User: The target is the acyl carrier protein of Candidatus Borkfalkia ceftriaxoniphila.

Target sequence: MEAENTVRNIVWQNCNGGEMPELDTELKDLNLDSLSFIAVIVGLEEAFGFEFKDEELNVYGYRTVRDLLSRVQKSREDITCII

Starting nanobody, numbered sequentially along the chain: EVQLVESGGGLVQPGGSLRLSCAASGYDVSSLIMGWYRQAPGKGREFVAAIAGRRIIMYADSVKGRFTISRDNSKNTVYLQMNSLRAEDTAVYYCAAKGFGTRGYGYWGQGTQVTVSS

Computed backbone of the complex, before any changes:
């Protein structure tokens, strides 16, 4: 719930207008150009304390907001297992 | 207010090279997400490359391996080195900038023409 809303808010803060997106909202429907996508990436890295891999810095690798949440949740699981 | 001025466009033969510059004023380029888009006649604006922070660089698949984006913070300028140019690279190239956590399309230059022709 908290991570879910944080991801949705970061996407919303960096997109071009509209209402706060739902998890199943497709990124292409948010008018999220490539600079806005990079802003989302940076925001997620800062908010959740991880770095995307270089191959993950591809807008076409994420269809929906939920796909971004899933990637964030994977980084949190990795941190917990390692620490 | 951010102002962006592109330069370095021109006419070049296929296989040639050009280096585009985007001089920014109003904000430090190190504090912005900076990038390049292009628009060919009769087509929509297409993402080319972007640079943000210390490590984030992205390229469109169509230009990977041929184009390099870089940033010189002391000159407040972003560059696009374009090598191995092809006819399909012909377009007006626009520099663009966006602040982190801002809504909207950001700031845009007026564009510089790149023409790749024999």
């Amino acid at each position: 719930m908290e991570a879910e809303n944080t991801v949705r808010n970061i996407v919303w803060q960096n997109c071009n207008g509209g209402e706060m997106p739902e998890l199943d909202t497709e990124l292409k429907d948010l008018n999220l150009d490539s600079l806005s996508f990079i802003a989302v990436i940076v925001g997620l890295e800062e908010a959740f304390g991880f770095e995307f891999k270089d191959e993950e810095l591809n807008v076409y690798g994420y269809r929906t907001v939920r796909d971004l949440l899933s990637r964030v949740q994977k980084s949190r699981e990795d941190i917990t297992c390692i620490i | 207010e951010v102002q962006l001025v592109e330069s370095g466009g021109g006419l070049v033969q296929p296989g040639g090279s050009l280096r585009l510059s985007c001089a920014a004023s109003g904000y430090d380029v190190s504090s912005l997400i900076m990038g390049w888009y292009r628009q060919a006649p009769g087509k929509g604006r297409e993402f080319v490359a972007a640079i943000a922070g210390r490590r984030i660089i992205m390229y469109a698949d169509s230009v990977k391996g041929r184009f390099t984006i870089s940033r010189d913070n002391s000159k407040n300028t972003v560059y696009l080195q374009m090598n191995s140019l092809r006819a399909e690279d012909t377009a007006v190239y626009y520099c663009a900038a966006k602040g982190f956590g801002t809504r909207g399309y950001g700031y845009w230059g007026q564009g510089t023409q790149v023409t790749v022709s024999s």

Model: Every structure and binding outcome discussed here is computed rather than measured.

User: In the nanobody, Ile33 in CDR1 rests against the target's Leu35, Ile38 and Ala39. Arg55 in CDR2 forms salt bridges with target Glu45, Glu51 and Asp54, and Thr102 in CDR3 grazes target Gln13 and Asn14. Is Ile33→Trp/Arg55→Tyr/Thr102→Ser deleterious to binding?

Model: Yes, it is predicted to be highly deleterious. No reliable complex emerges, so no one change can be blamed. The starting design remains the template, the best so far and the basis for each variant.

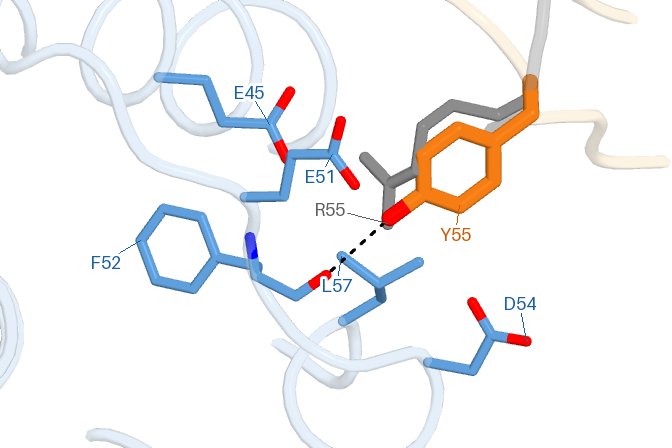
Arg55→Tyr near target Glu45, Glu51 and Asp54, with the old side chain gray, the new one orange and target residues blue. Each close-up shows one of several predicted models, with close polar atoms joined by dashes; the description keeps to bonds found in a majority of the models.

User: Ala52 in CDR2 just reaches target Ile38. Should Ile33→Tyr/Ala52→Gly be considered a gain-of-binding variant?

Model: No, it loses predicted binding, and its placement is uncertain. An aromatic ring at 33 may crowd the target's helix, though glycine could also loosen CDR2.

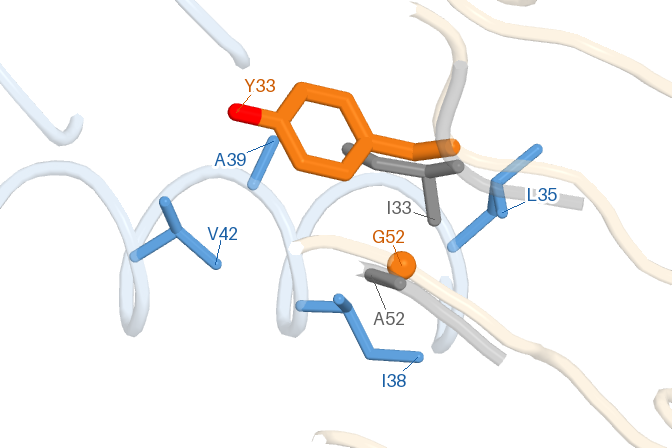
Ile33→Tyr/Ala52→Gly near target Leu35, Ile38 and Ala39.

User: In CDR3, Gly101's backbone hydrogen-bonds to target Asn14, and Arg103 to the backbone of target Trp12, Gly17 and Gly18. Would Ala52→Val/Gly101→Thr/Arg103→Gly bind better or worse than the template?

Model: Worse, by prediction, with no dependable binding mode. Moving a glycine could reshape CDR3 and Arg103's side-chain bonds are necessarily gone, but neither effect is separable from Val52.

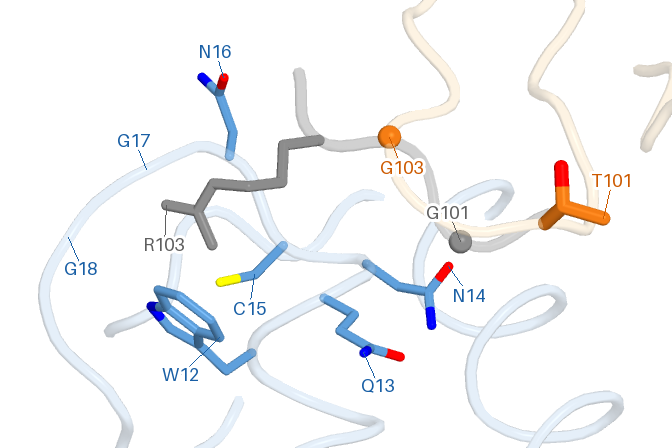
Arg103→Gly/Gly101→Thr, overlaid on the template's pose, near target Trp12, Asn14 and Gly17.

User: Is Thr102→Ser alone, at that light contact with target Gln13 and Asn14, deleterious?

Model: No, it is predicted to be neutral, and the template stays. Serine brushes the same residues, while Arg103 stops packing against target Gly17. Threonine's methyl group seems to add little.

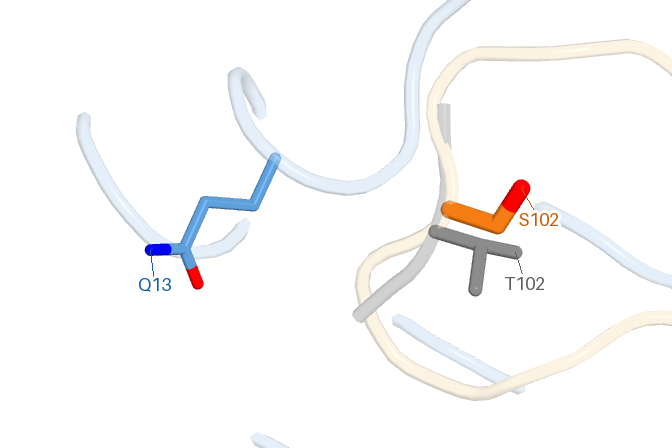
Thr102→Ser beside target Gln13.

User: Ile56 in CDR2 lies against target Ile41, Val42 and Glu45, and Ala96 in CDR3 skims target Leu35. Does Arg55→Tyr/Ile56→Asp/Ala96→Leu gain binding?

Model: No, the predicted loss is large, and no convincing complex forms. Aspartate would put a negative charge against hydrophobic residues and a glutamate, a plausible cause, although the other changes may contribute.

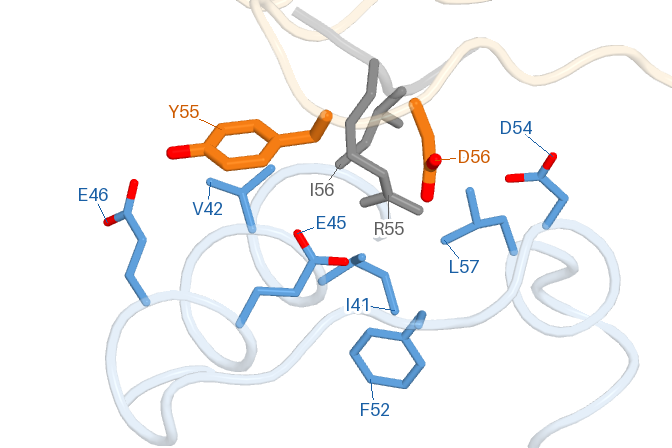
Arg55→Tyr/Ile56→Asp, overlaid on the template's pose, near target Ile41, Val42 and Glu45.

User: Besides its salt bridges, Arg55 hydrogen-bonds to the backbone of target Phe52. Would Arg55→Ser bind better or worse?

Model: Neither; predicted binding is about the same, so the template stands. Ser55 makes no stable contact, and framework Tyr37 loses its hydrogen bonds to the target backbone. However, the nanobody's Arg54 now pairs with target Glu45 and Glu51, which probably compensates.

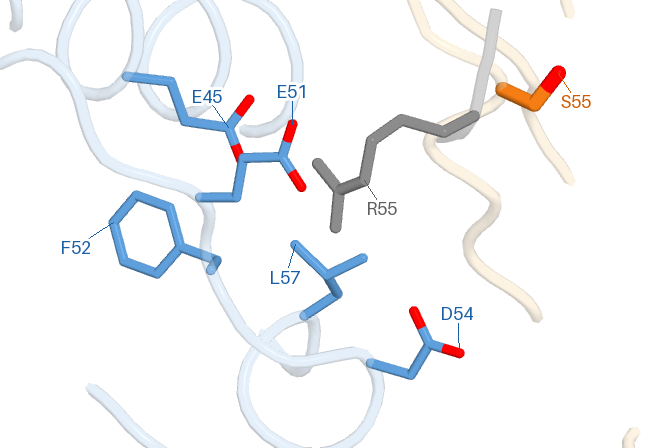
Arg55→Ser near target Glu45, Glu51 and Asp54.

User: Phe100 in CDR3 covers target Ala39 and Val42. Is Phe100→Leu deleterious?

Model: No, it is modelled as neutral and is not kept. Leucine retains only Val42, and some polar contacts lapse, including Gly101's bond to target Asn14. The aromatic ring appears dispensable.

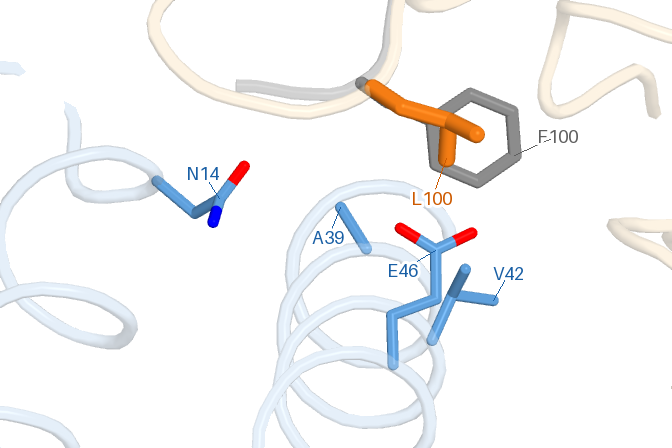
Phe100→Leu near target Ala39 and Val42.

User: Both Ile33 and Phe100 touch target Ala39. Should Ile33→Tyr/Phe100→Val count as a gain of binding?

Model: No, binding is predicted to fall, with no trustworthy pose. Each aromatic tried at 33 accompanies a loss, suggesting limited room, though none is tested alone.

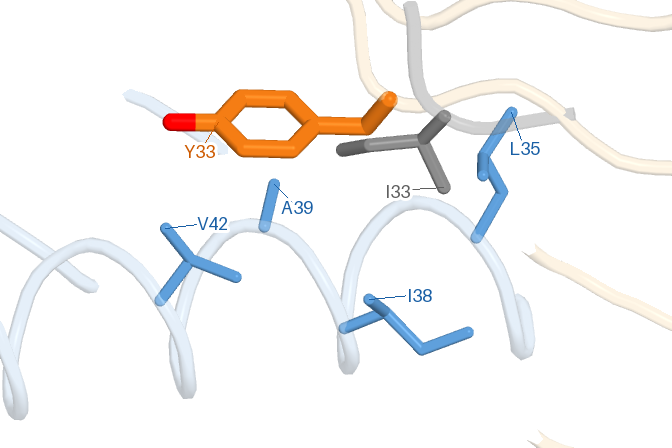
Ile33→Tyr near target Leu35, Ile38 and Ala39.

User: Would Ile33→Val, at the same contact with target Leu35, Ile38 and Ala39, bind better or worse?

Model: Better in the prediction, and it becomes the template. Valine keeps all those contacts, and Lys98 in CDR3 now packs against target Asn14 and hydrogen-bonds to its backbone. A smaller hydrophobic side chain may let the nanobody settle more closely.

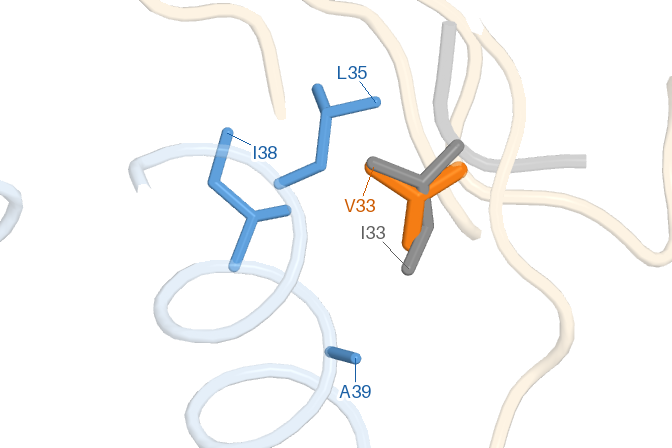
Ile33→Val against target Leu35, Ile38 and Ala39.

User: Lys98 touches target Asn14, Leu35 and Ser36, hydrogen-bonding to Asn14 and Ser36. Is Lys98→Tyr deleterious?

Model: Yes, it is computed to be deleterious. Tyrosine keeps the packing on Leu35 and Ser36 but bonds to target Asp33, leaving Asn14. The nanobody's Tyr105 also loses target Asn16. In this setting, the new contacts apparently do not repay those lost.

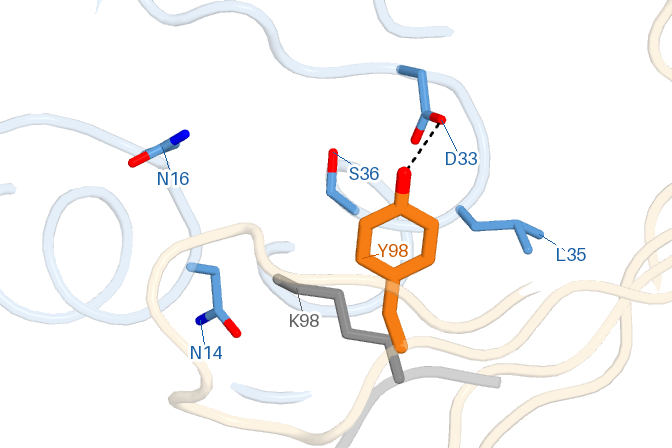
Lys98→Tyr among target Asn14, Asp33, Leu35 and Ser36.

User: Arg55 pairs with the target's acidic patch, while Arg103 lies on target Trp12, Gln13 and Gly17. Is Arg55→His/Arg103→His a gain-of-binding variant?

Model: Yes, it gains predicted binding and is the new template. His55 hydrogen-bonds to target Glu45 and packs against Glu51. His103 bonds to the backbone of target Trp12, Gln13 and Cys15. Lys98 trades target Asn14 for a salt bridge with Asp33. Compact polar rings may fit these sites better than long arginines, but the credit belongs to the pair.

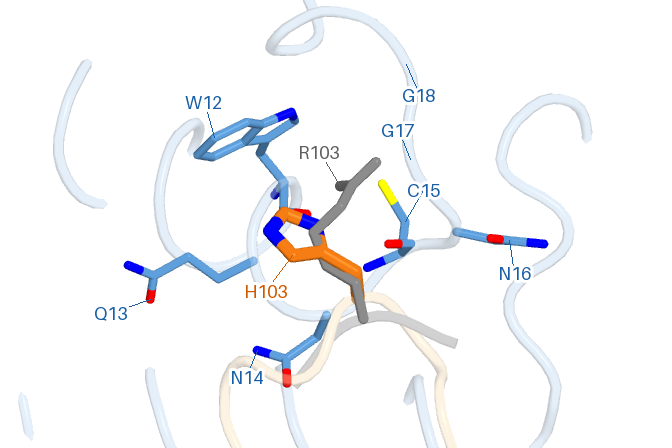
Arg103→His near target Trp12, Gln13 and Cys15.

User: With Lys98 paired to target Asp33 and His103 against target Trp12 and Gln13, would Lys98→Tyr/His103→Arg bind better or worse?

Model: Worse than the template, as modelled. Tyr98 replaces the salt bridge with a hydrogen bond to Asp33, and Arg103 bonds to target Gly17 instead of Cys15. Tyrosine's earlier loss means the arginine cannot be singled out.

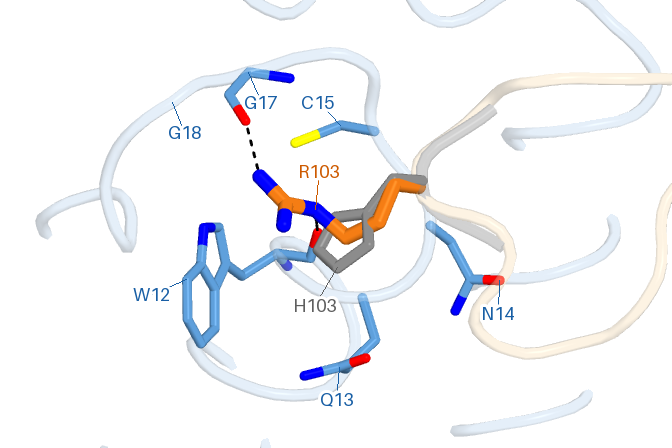
His103→Arg near target Trp12, Cys15 and Gly17.

User: Ala50 in CDR2 lightly touches target Leu35 and Ile38, and Gly104 in CDR3 brushes target Asn14, Cys15 and Ser36. Is Ala50→Ser/Gly104→Ser deleterious?

Model: Yes, the prediction is unfavorable. Ser50 keeps its faint contacts, Ser104 only grazes target Asn16, and Lys98 loses its bonds to target Asp33 and Ser36. A side chain at 104 may shift the loop, or a hydroxyl at 50 may suit its hydrophobic neighbors poorly.

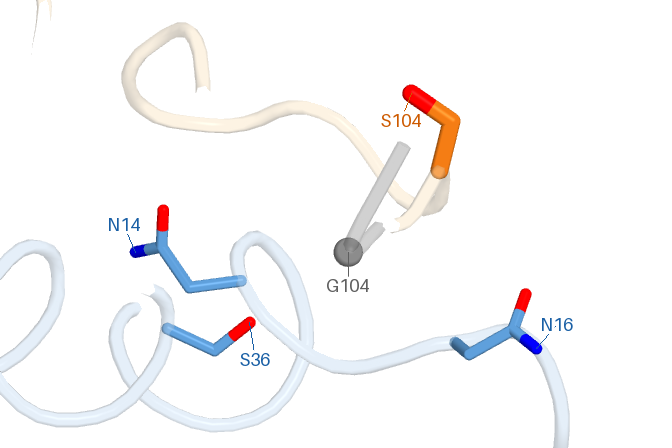
Gly104→Ser near target Asn14, Asn16 and Ser36.

User: In CDR3, Lys98 bonds to target Asp33 and Ser36, Phe100 covers target Ala39 and Val42, and Gly106 makes no lasting contact. Does Lys98→Tyr/Phe100→Pro/Gly106→Ile gain binding?

Model: Yes, a gain is predicted, and all three changes enter the template. Tyr98 now hydrogen-bonds to target Asn14 and lies across Leu35, Ser36 and Ala39. Pro100 rests on target Ala39, and Ile106 on target Asp33. Tyrosine's benefit, if any, seems to depend on its neighbors: proline may stiffen the loop and make room, while isoleucine occupies the side facing Asp33.

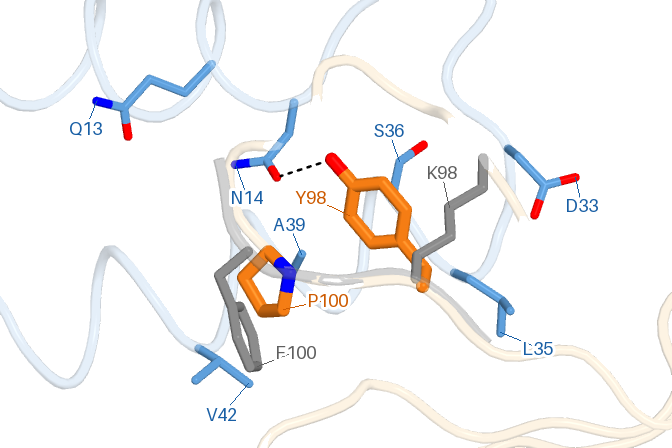
Lys98→Tyr/Phe100→Pro near target Asn14, Leu35, Ser36 and Ala39.

User: His55 bonds to target Glu45, and His103 to the backbone around target Trp12. Would His55→Arg/His103→Arg bind better or worse?

Model: It is expected to bind worse. Arg55 regains salt bridges with target Glu45 and Glu51, and Arg103 adds bonds to target Asn16 and Gly17, while Ile56 slips off target Ile41. The added contacts do not explain a loss; poorer packing or the cost of ordering flexible arginines might.

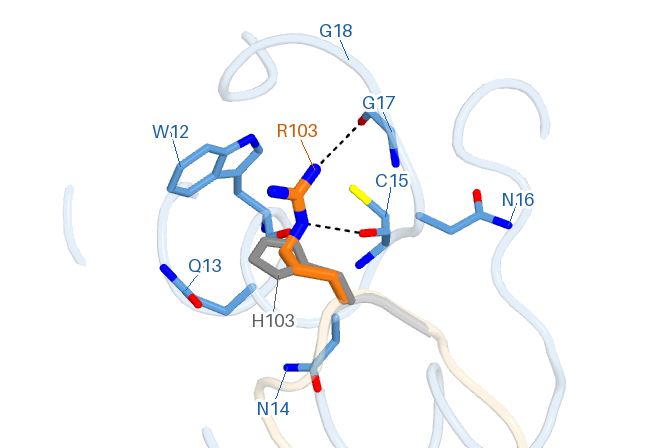
His103→Arg near target Trp12, Asn16 and Gly17.

User: Pro100 sits on target Ala39. Is Pro100→Val deleterious?

Model: Yes, it weakens predicted binding. Valine touches Ala39 too, so the contacts do not account for the difference. Proline probably helps by restraining the loop's shape.

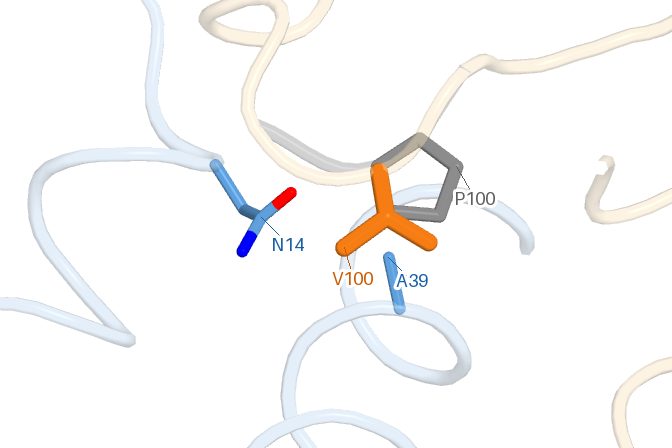
Pro100→Val near target Asn14 and Ala39.

User: His103 packs against target Trp12 and Gln13, and its side chain bonds to the backbone of target Trp12 and Cys15. Should His103→Tyr be considered a gain of binding?

Model: No, it is neutral in the prediction, so histidine stays. Tyrosine loses those side-chain bonds but keeps the packing and a backbone-to-backbone bond with Gln13. Ring packing may matter more here than histidine's hydrogen bonds.

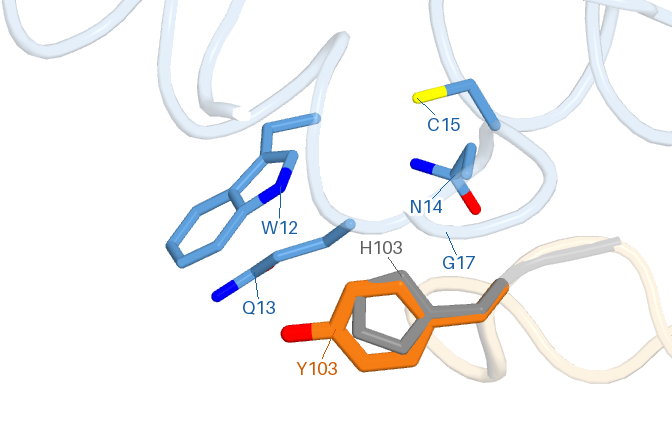
His103→Tyr near target Trp12, Gln13 and Cys15.

User: Pro100 touches target Ala39, and Thr102 now makes a backbone bond with target Gln13. Would Pro100→Val/Thr102→His bind better or worse?

Model: Worse, according to the model. Val100 still meets Ala39, but His102 loses the bond and only skims target Gln13 and Asn14. Valine alone already gives a loss, so histidine's share is unclear.

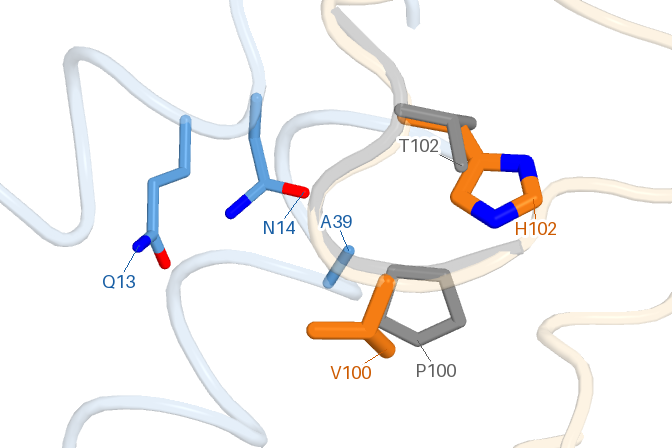
Pro100→Val/Thr102→His near target Gln13, Asn14 and Ala39.

User: Which design is best overall, and what does this target want from a binder?

Model: The best carries Ile33→Val/Arg55→His/Lys98→Tyr/Phe100→Pro/Arg103→His/Gly106→Ile. It is predicted to bind far better than the start, with moderate confidence in the interface.

Final sequence: EVQLVESGGGLVQPGGSLRLSCAASGYDVSSLVMGWYRQAPGKGREFVAAIAGRHIIMYADSVKGRFTISRDNSKNTVYLQMNSLRAEDTAVYYCAAYGPGTHGYIYWGQGTQVTVSS

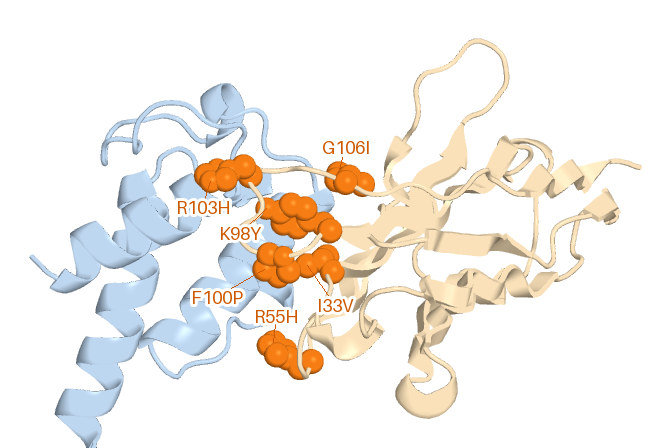
The final complex, with the target pale blue, the nanobody pale orange and the side chains that differ from the start as orange spheres.

The predictions favor compact hydrophobic packing on the target's helix from Leu35 to Val42. The nanobody supplies it through Val33, Ile56 and Met58, with framework Tyr37 and Phe47 beside target Asp33 to Leu35. At the acidic edge around target Glu45 and Glu51, they favor His55 next to a positively charged Arg54.

In CDR3, they favor Tyr98 together with Pro100 and Ile106, backbone bonds from Gly101 and Thr102 to target Asn14 and Gln13, and a histidine or tyrosine ring at 103 against target Trp12 and Gln13.

They argue against Tyr98 without its partners, valine at 100 and arginines at both 55 and 103. More tentatively, since these appear only in combinations, they disfavor aromatics at 33, tyrosine at 55, a negative charge at 56 and replacing Gly101 or Gly104.